User: How can a nanobody grip a largely helical surface where greasy side chains lie among charged and polar ones? The target is a HEAT repeat domain-containing protein from Limnospira.

Target sequence: MMKDKCIDELIDILETTTDERTRRRAAENLGQIGKGNKTAISALVNLLETTTDKSTRIQAAENLGQIHPELGREWLAHPFTLTKPSDSAVY

Starting nanobody: EVQLVESGGGQVETGGSLRLSCQASGSLSSLTLVAWFRQRPGKEREFVATILRRTGATTYGSSVKGRFTISRDNAKSTVYLQMNSLKPEDTAVYYCYALSDSSDSWGQGTQVTVSS

The two are predicted to dock like this:
């Protein structure tokens, strides 16, 4: 209950902050308390997909690896390998 | 919880191709991602490919990159894995995986067997 409320608050910070340091801190805290929580996992995937900040992407990948190891292992190793349908250069 | 049904598995010779399908019980737009995993004989389950909802961006495991392609058809609520240049090492049970904002789901798996 307290953990779930904290997770919801951290996700709100990820989604609403304009400060990248605050965003990275929220992602780190999710990695510490969000293991197995699908809402937290989904929030980190969304962050990894949409962020343009390299440090934030690395942080998101690290924390995804902590809370969903099977899914996050690939991104922890290769955080910049996403290939967009209309952009074949990076990601 | 979304339900996933895989199909398209079977036996094929080395160098051949197969296309796997994963049909979701609801709209793909409600899912954060859809992924394929596989479990080779005697090995732990491993990541194969994923397609992300917001951008349609994809990524692949290193052993399949360049040979496999994940794609989706939102109208059919279906995600595909096109497997080309198949090798005996690709023999595995292939699982579809879907993640939403509140849950995740695994399919029952489909067997792919690549003969030498």
């Amino acid at each position: 209950m307290m953990k779930d409320k904290c997770i919801d608050e951290l996700i709100d910070i990820l989604e609403t902050t304009t400060d990248e340091r605050t965003r990275r801190r929220a992602a780190e805290n999710l990695g510490q308390i969000g293991k197995g929580n699908k809402t937290a996992i989904s929030a980190l995937v969304n962050l990894l997909e949409t962020t343009t900040d390299k440090s934030t992407r690395i942080q998101a990948a690290e924390n995804l690896g902590q809370i969903h190891p099977e899914l996050g292992r690939e991104w922890l190793a290769h955080p910049f390998t996403l290939t967009k349908p209309s952009d074949s250069a990076v990601y | 919880e979304v339900q996933l049904v895989e199909s398209g598995g079977g036996q094929v010779e080395t160098g051949g191709s197969l296309r796997l399908s994963c049909q979701a019980s609801g709209s793909l737009s409600s899912l954060t991602l859809v992924a394929w995993f596989r479990q080779r004989p005697g090995k732990e389950r491993e990541f194969v490919a994923t397609i992300l909802r917001r951008t349609g961006a994809t990524t692949y495991g290193s052993s399949v990159k360049g040979r496999f392609t994940i794609s989706r058809d939102n109208a059919k609520s279906t995600v595909y894995l096109q497997m080309n240049s198949l090798k005996p090492e690709d023999t595995a049970v292939y699982y579809c995986y879907a993640l939403s904002d509140s849950s995740d789901s695994w399919g029952q798996g489909t067997q792919v067997t690549v003969s030498s």

Advisor: It has to cover the greasy patches while finding partners for the polar groups it buries. All structures and binding changes here are computed, and none is confirmed by measurement. Numbering runs sequentially along each chain, not by an antibody scheme.

In the starting model, the binder's CDR1 lies against the target's Ser42, Val45 and Leu71. CDR2 reaches the target's Glu49, Trp75 and the loop around Thr83, while CDR3 meets its Lys38, Thr39, Ile41 and His68. The binder's framework covers the target's Glu70 and Glu74. This design is the initial running best.

User: What do the binder substitutions Thr50→Arg in CDR2 and Ser100→Thr in CDR3 do?

Advisor: Predicted affinity falls sharply. The binder's Thr50 rests on the target's Trp75, while its Ser100 only grazes the target's Lys38 and Ser42. A long, charged arginine may not fit there, but the variant has no reliable pose to inspect.

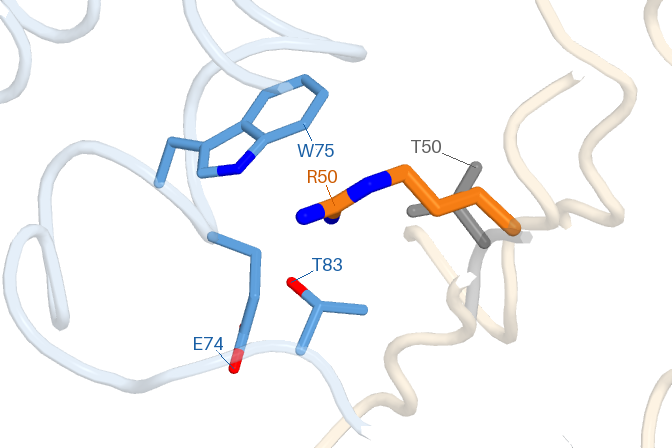
Thr50→Arg near the target's Glu74, Trp75 and Thr83, with the old side chain gray, the new one orange and target residues blue. These views use one predicted model apiece and draw its polar contacts as dashes; a bond that most other predictions lack is treated as absent in the text.

User: What about Leu99→Trp with Ser100→Thr, both in CDR3?

Advisor: This is a far poorer predicted binder, with no trustworthy pose. The binder's Leu99 fits against the target's Ile41 and Ser42, where an indole could be too bulky. Ser100→Thr is shared with the previous trial, however, and could also be responsible.

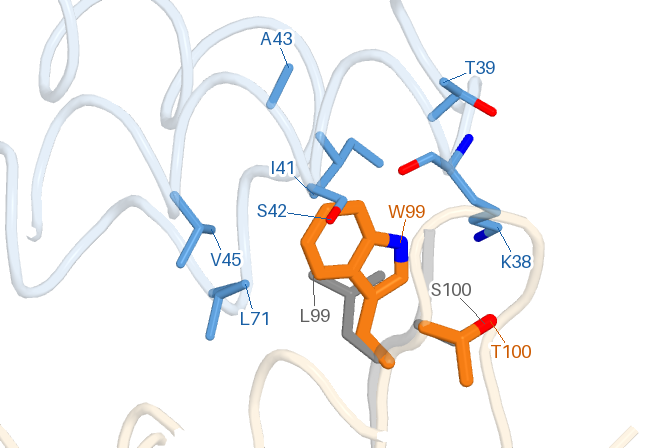
Leu99→Trp and Ser100→Thr, laid onto the earlier pose, near the target's Ile41 and Ser42.

User: And Arg53→Ile in CDR2 with Asp101→Gly in CDR3?

Advisor: Predicted binding is much weaker, and the placement becomes uncertain. The binder's Arg53 hardly meets the target, while the Asp101 backbone hydrogen-bonds to the target's Thr39. Glycine retains those backbone atoms but may make the loop too flexible.

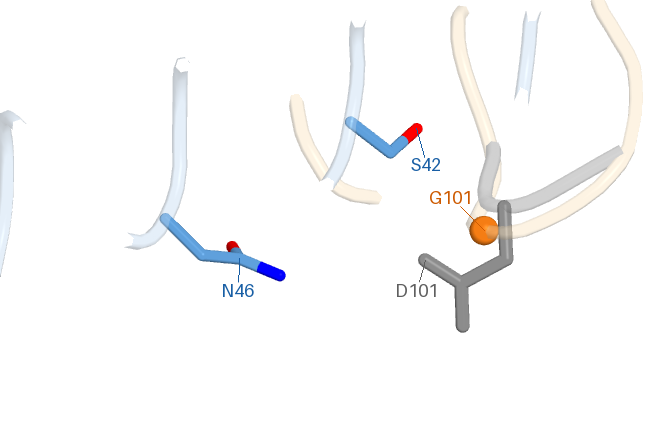
Asp101→Gly near the target's Ser42 and Asn46.

User: How does Leu33→Val in CDR1 fare with Arg54→Tyr in CDR2?

Advisor: It underperforms in silico. The binder's Leu33 covers the target's Val45 and Leu71, whereas the shorter valine just brushes Leu71. Tyr54 preserves the contacts with the target's Glu49, and the binder's Arg53 gains a hydrogen bond to the target's Asn46. Lost hydrophobic packing is the likelier cause.

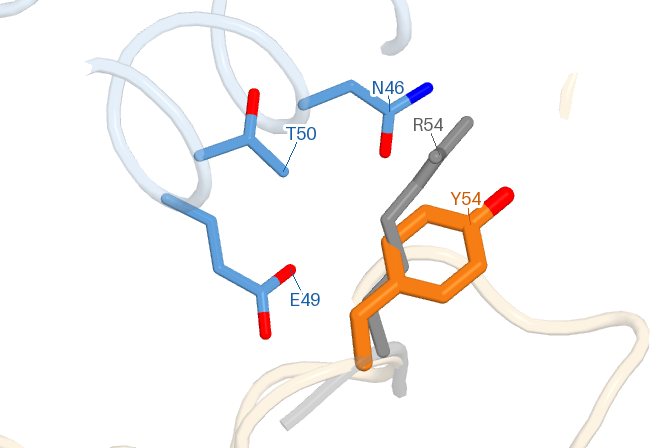
Arg54→Tyr near the target's Asn46, Glu49 and Thr50.

User: What comes of Thr58→Val in CDR2 with Ser100→Val?

Advisor: They are expected to reduce affinity greatly, and no dependable pose emerges. The binder's Thr58 bonds to the backbone of the target's Thr83 through both its own backbone and its hydroxyl, which valine lacks. Valine also branches near the backbone, like threonine, which may not suit binder position 100.

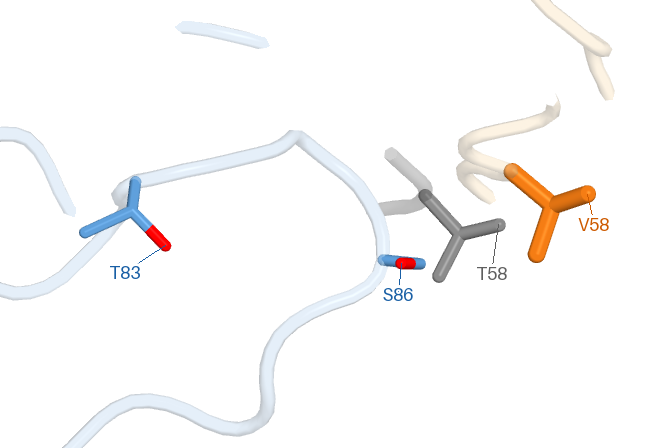
Thr58→Val near the target's Thr83 and Ser86.

User: What happens with Ala57→Leu in CDR2 and Asp101→Arg?

Advisor: Predicted affinity rises, and this becomes the running best. Binder position 57 shifts from the target's Leu82 and Lys84 to its Phe80, while the binder's Leu52 leaves the target's Trp75. Arg101 makes a backbone-to-backbone hydrogen bond with the target's Thr39. Positive charge may suit this acid-rich target, though neither substitution is isolated.

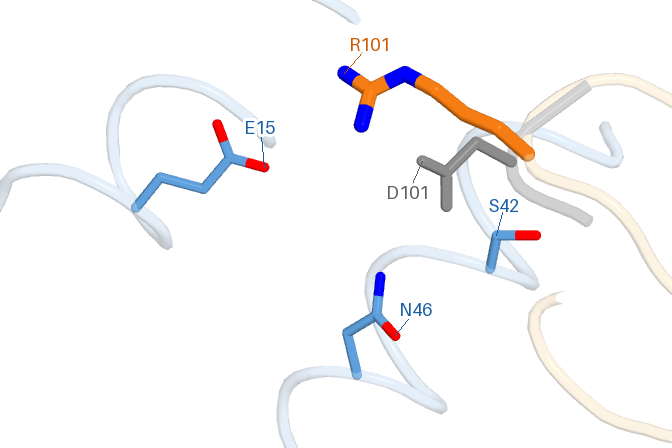
Asp101→Arg near the target's Glu15, Ser42 and Asn46.

User: On that design, what of Thr32→His in CDR1 and Arg53→Tyr?

Advisor: The pair underperforms badly in silico, leaving the binding mode unresolved. The binder's Thr32 hydrogen-bonds to the target's Ser42 and touches its Val45, a close fit that a histidine ring may disrupt. Arg53 has little contact to lose, though tyrosine adds an inflexible ring.

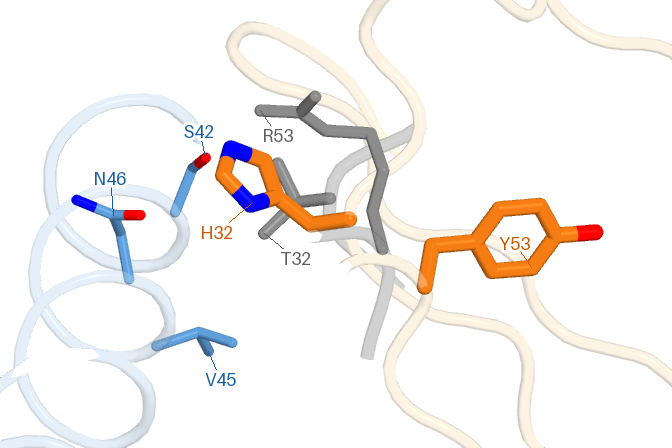
Thr32→His and Arg53→Tyr near the target's Ser42, Val45 and Asn46.

User: And Leu52→Lys with Thr55→Ile, both in CDR2?

Advisor: Predicted affinity drops steeply, without a credible pose. The binder's Leu52 lies against the target's Glu49 and Phe80, and Thr55 hydrogen-bonds to that glutamate. Isolating the cause is impossible here, but isoleucine removes a hydroxyl and lysine may bury a charge.

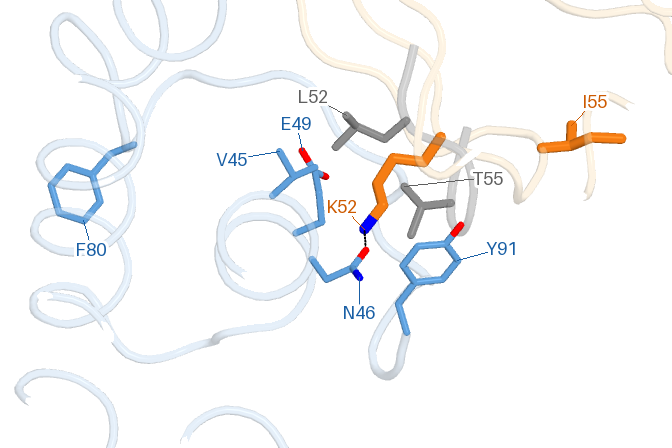
Leu52→Lys and Thr55→Ile near the target's Val45, Glu49 and Phe80.

User: What about Thr55→Ser with Thr59→Lys in the same region?

Advisor: This outperforms the running best in silico and replaces it. Ser55 keeps the hydrogen bonds to the target's Glu49. Where the binder's Thr59 touched the target's Trp75 and Phe80, lysine stretches along Glu74, Trp75 and Leu82 and hydrogen-bonds to Thr81 and the His78 backbone. The binder's Leu52 also regains the target's Trp75. Lysine's greasy stem and polar tip plausibly explain the gain.

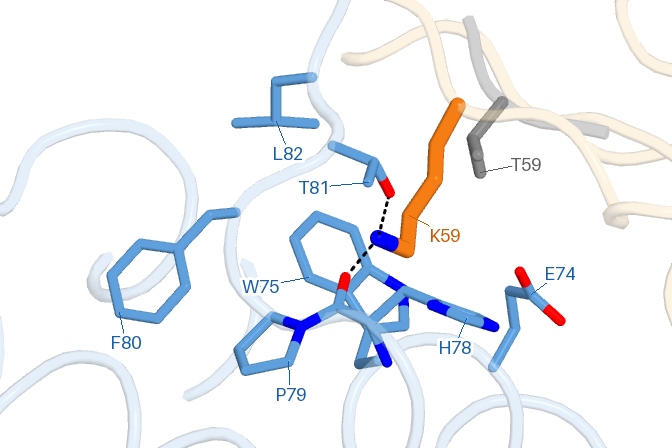
Thr59→Lys near the target's Glu74, Trp75, His78, Thr81 and Leu82.

User: How do Ser100→Gln and Asp104→Asn in CDR3 compare?

Advisor: Predicted binding is weaker. Gln100 keeps the backbone hydrogen bond that Ser100 now makes to the target's Ser42. Neutral Asn104 still touches the target's Lys38 but forfeits the salt bridge, a likely cost. The binder's Arg101 also trades a backbone hydrogen bond to the target's Thr39 for one to Ser42.

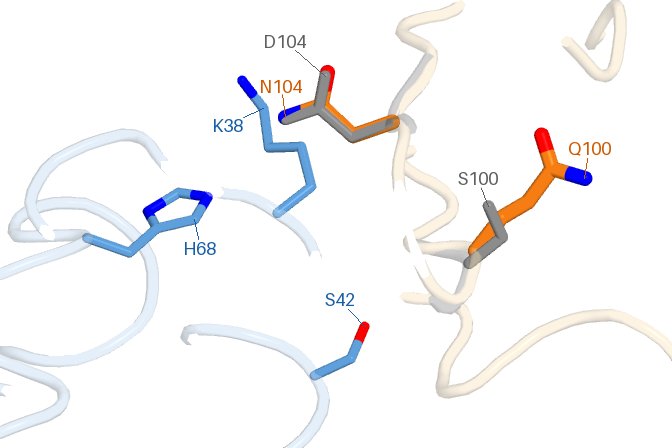
Asp104→Asn and Ser100→Gln near the target's Lys38, Ser42 and His68.

User: What do Gly56→Met and Lys59→Ile do in CDR2?

Advisor: They make a poorer predicted binder. Met56 settles on the target's Pro85, which glycine scarcely reached, and Ile59 still covers the target's Trp75 and Leu82. The hydrogen bonds to its His78 and Thr81 vanish, though, and extra packing around Trp75 apparently cannot compensate.

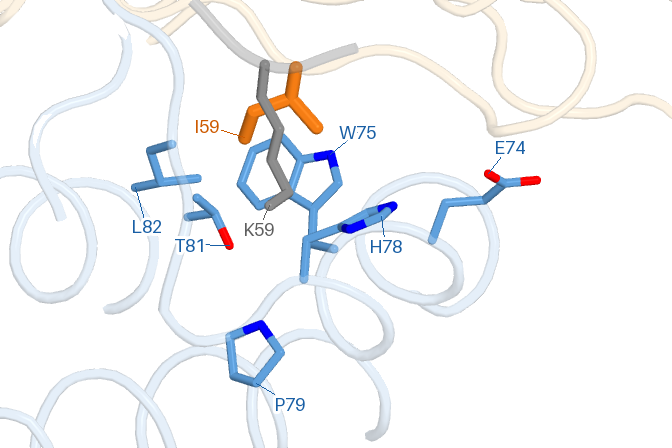
Lys59→Ile near the target's Trp75, His78, Thr81 and Leu82.

User: And Ser102→Asn with Asp104→Trp in CDR3?

Advisor: Predicted affinity falls a long way. Binder position 102 stays peripheral. Trp104 spreads over the target's Gly36, Lys38, Ile41 and His68 but loses the salt bridge, and the binder's Leu99 leaves the target's Ser42. As with asparagine at 104, the missing negative charge may matter.

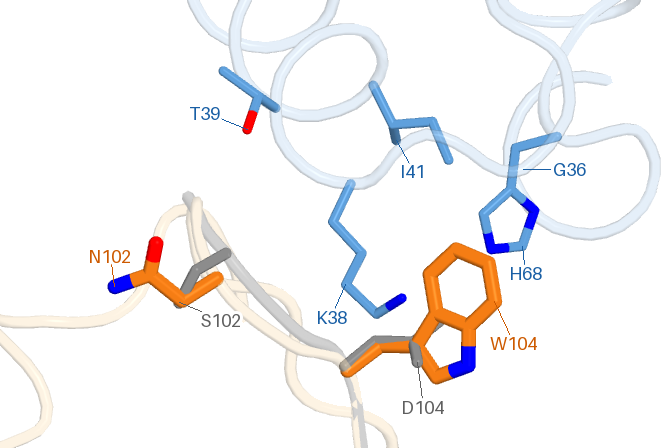
Asp104→Trp and Ser102→Asn near the target's Gly36, Lys38, Ile41 and His68.

User: What follows from Arg54→Asp with Ser55→Lys?

Advisor: Predicted binding is essentially unchanged, so the running best stays. Both binder positions keep their backbone hydrogen bonds to the target's Glu49. Asp54 brings a like charge close to it and Lys55 lacks serine's hydroxyl, but the lysine's positive charge may offset these costs.

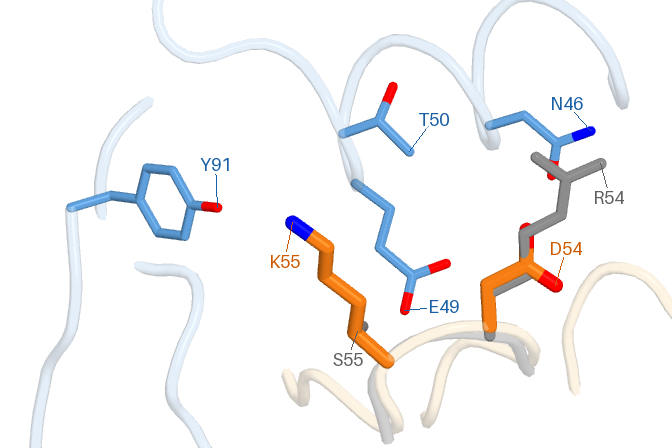
Ser55→Lys and Arg54→Asp near the target's Asn46, Glu49 and Thr50.

User: What about Leu99→Pro with Ser100→Thr?

Advisor: This is expected to reduce affinity severely, and the complex cannot be modelled reliably. Proline may bend CDR3, disturbing Leu99's packing site on the target's Ile41 and the Ser100 backbone bond to the target's Ser42. Threonine at 100 again confounds the reading.

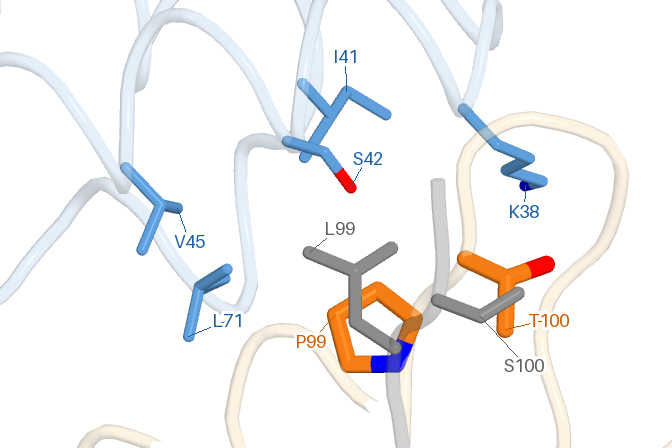
Leu99→Pro and Ser100→Thr, laid onto the earlier pose, near the target's Lys38, Ile41 and Ser42.

User: And Arg53→Ile with Leu57→Ala?

Advisor: These are expected to enhance affinity, giving a new running best. Ile53 makes no lasting target contact, and Ala57 touches the target's Leu82 and Lys84, as leucine does by this stage. The binder's Leu52 gains the target's Val45 and its Leu99 gains the target's Lys38, while its Arg54 loses a backbone bond and Lys59 some packing. The contacts offer no clear explanation. Since Ile53 is tolerated here, Gly101 looks more suspect in their earlier pairing.

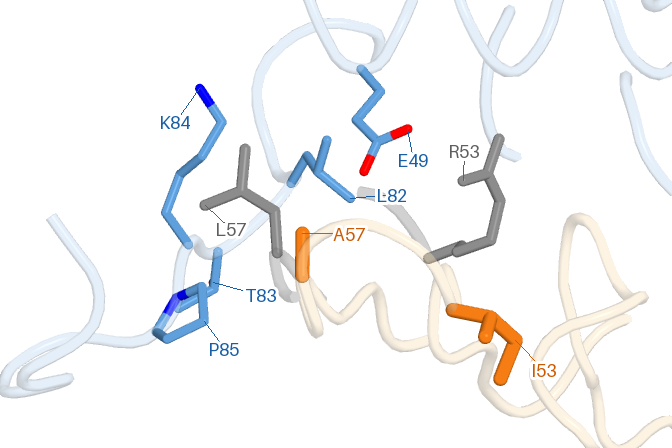
Leu57→Ala and Arg53→Ile near the target's Glu49, Leu82 and Lys84.

User: How do Ala57→Asn and Arg101→Leu fare?

Advisor: Predicted binding is far weaker. In the running best, the binder's Arg101 forms a salt bridge with the target's Glu15 and leans on its Ser42. Leucine keeps only the backbone bonds to the target's Thr39. Asn57 leaves the target's Leu82 and bonds to its Glu49, while the binder's Ser55 loses some hold on that glutamate. Both substitutions may contribute.

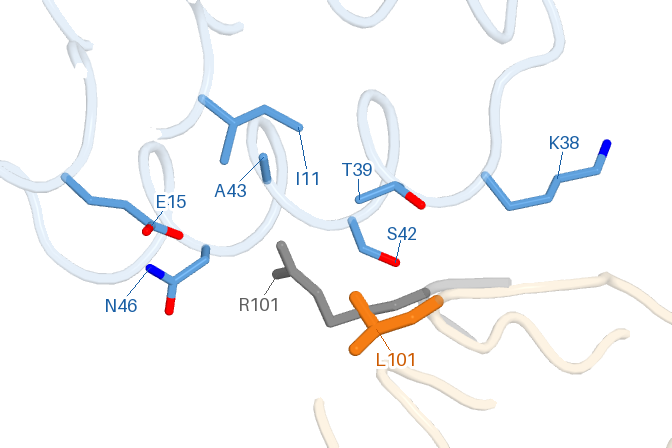
Arg101→Leu near the target's Glu15, Thr39 and Ser42.

User: What of Leu52→Gly with Arg101→Gly?

Advisor: The variant underperforms heavily in silico, with no convincing pose. The binder gives up Leu52's packing on the target's Val45, Glu49 and Leu82, along with Arg101's salt bridge. The glycines probably loosen both loops as well.

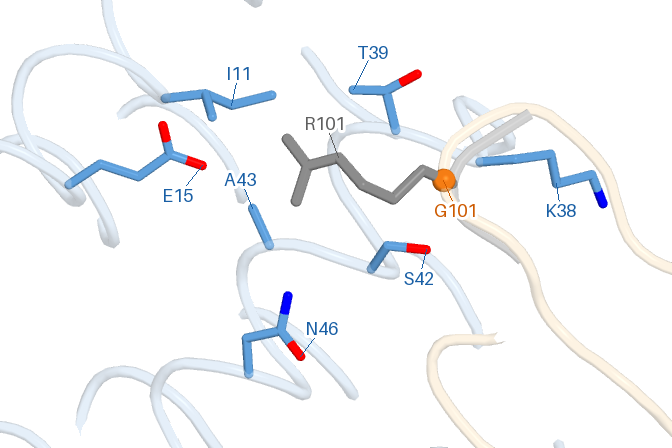
Arg101→Gly near the target's Glu15, Thr39 and Ser42.

User: Which design is best overall, and what does this target want?

Advisor: The best carries Arg53→Ile, Thr55→Ser, Thr59→Lys and Asp101→Arg, with position 57 back at alanine. It is a far better predicted binder than the start, with a confidently modelled interface.

Final nanobody: EVQLVESGGGQVETGGSLRLSCQASGSLSSLTLVAWFRQRPGKEREFVATILIRSGATKYGSSVKGRFTISRDNAKSTVYLQMNSLKPEDTAVYYCYALSRSSDSWGQGTQVTVSS

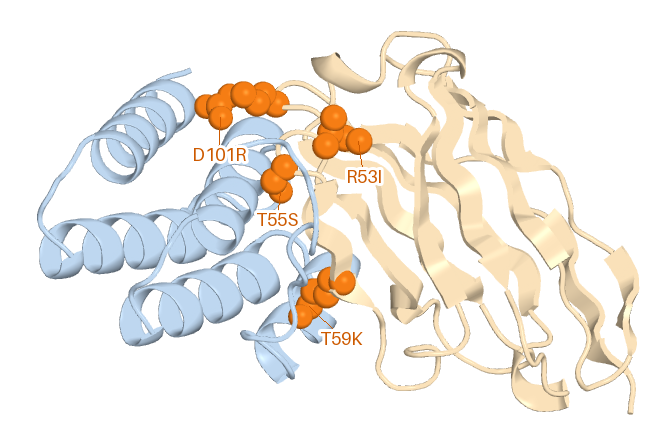
The final complex, with the target pale blue, the binder pale orange and side chains that differ from the start as orange spheres.

Substitutions came in pairs, so individual preferences remain inferences. The predictions favor leucines at binder positions 33, 52 and 99, covering the target's Ile41, Val45, Leu71 and Leu82. Around them, they favor the binder's Arg101 facing the target's Glu15, its Asp104 facing the target's Lys38, and its Lys59 reaching across the target's Trp75 to His78 and Thr81.

Small hydroxyl-bearing residues suit binder positions 32, 55 and 58, beside the target's Ser42, Glu49 and Thr83 respectively, although 55 accepts lysine alongside Asp54. The binder's Phe37, Arg45, Phe47 and Tyr97 hold the target's stretch from His68 to Glu74, but their alternatives are untested.

The predictions disfavor variants with bulky residues at binder positions 32 or 50, a shortened side chain at 33, tryptophan or proline at 99, threonine or valine at 100, glycine at 52 or 101, or no negative charge at 104.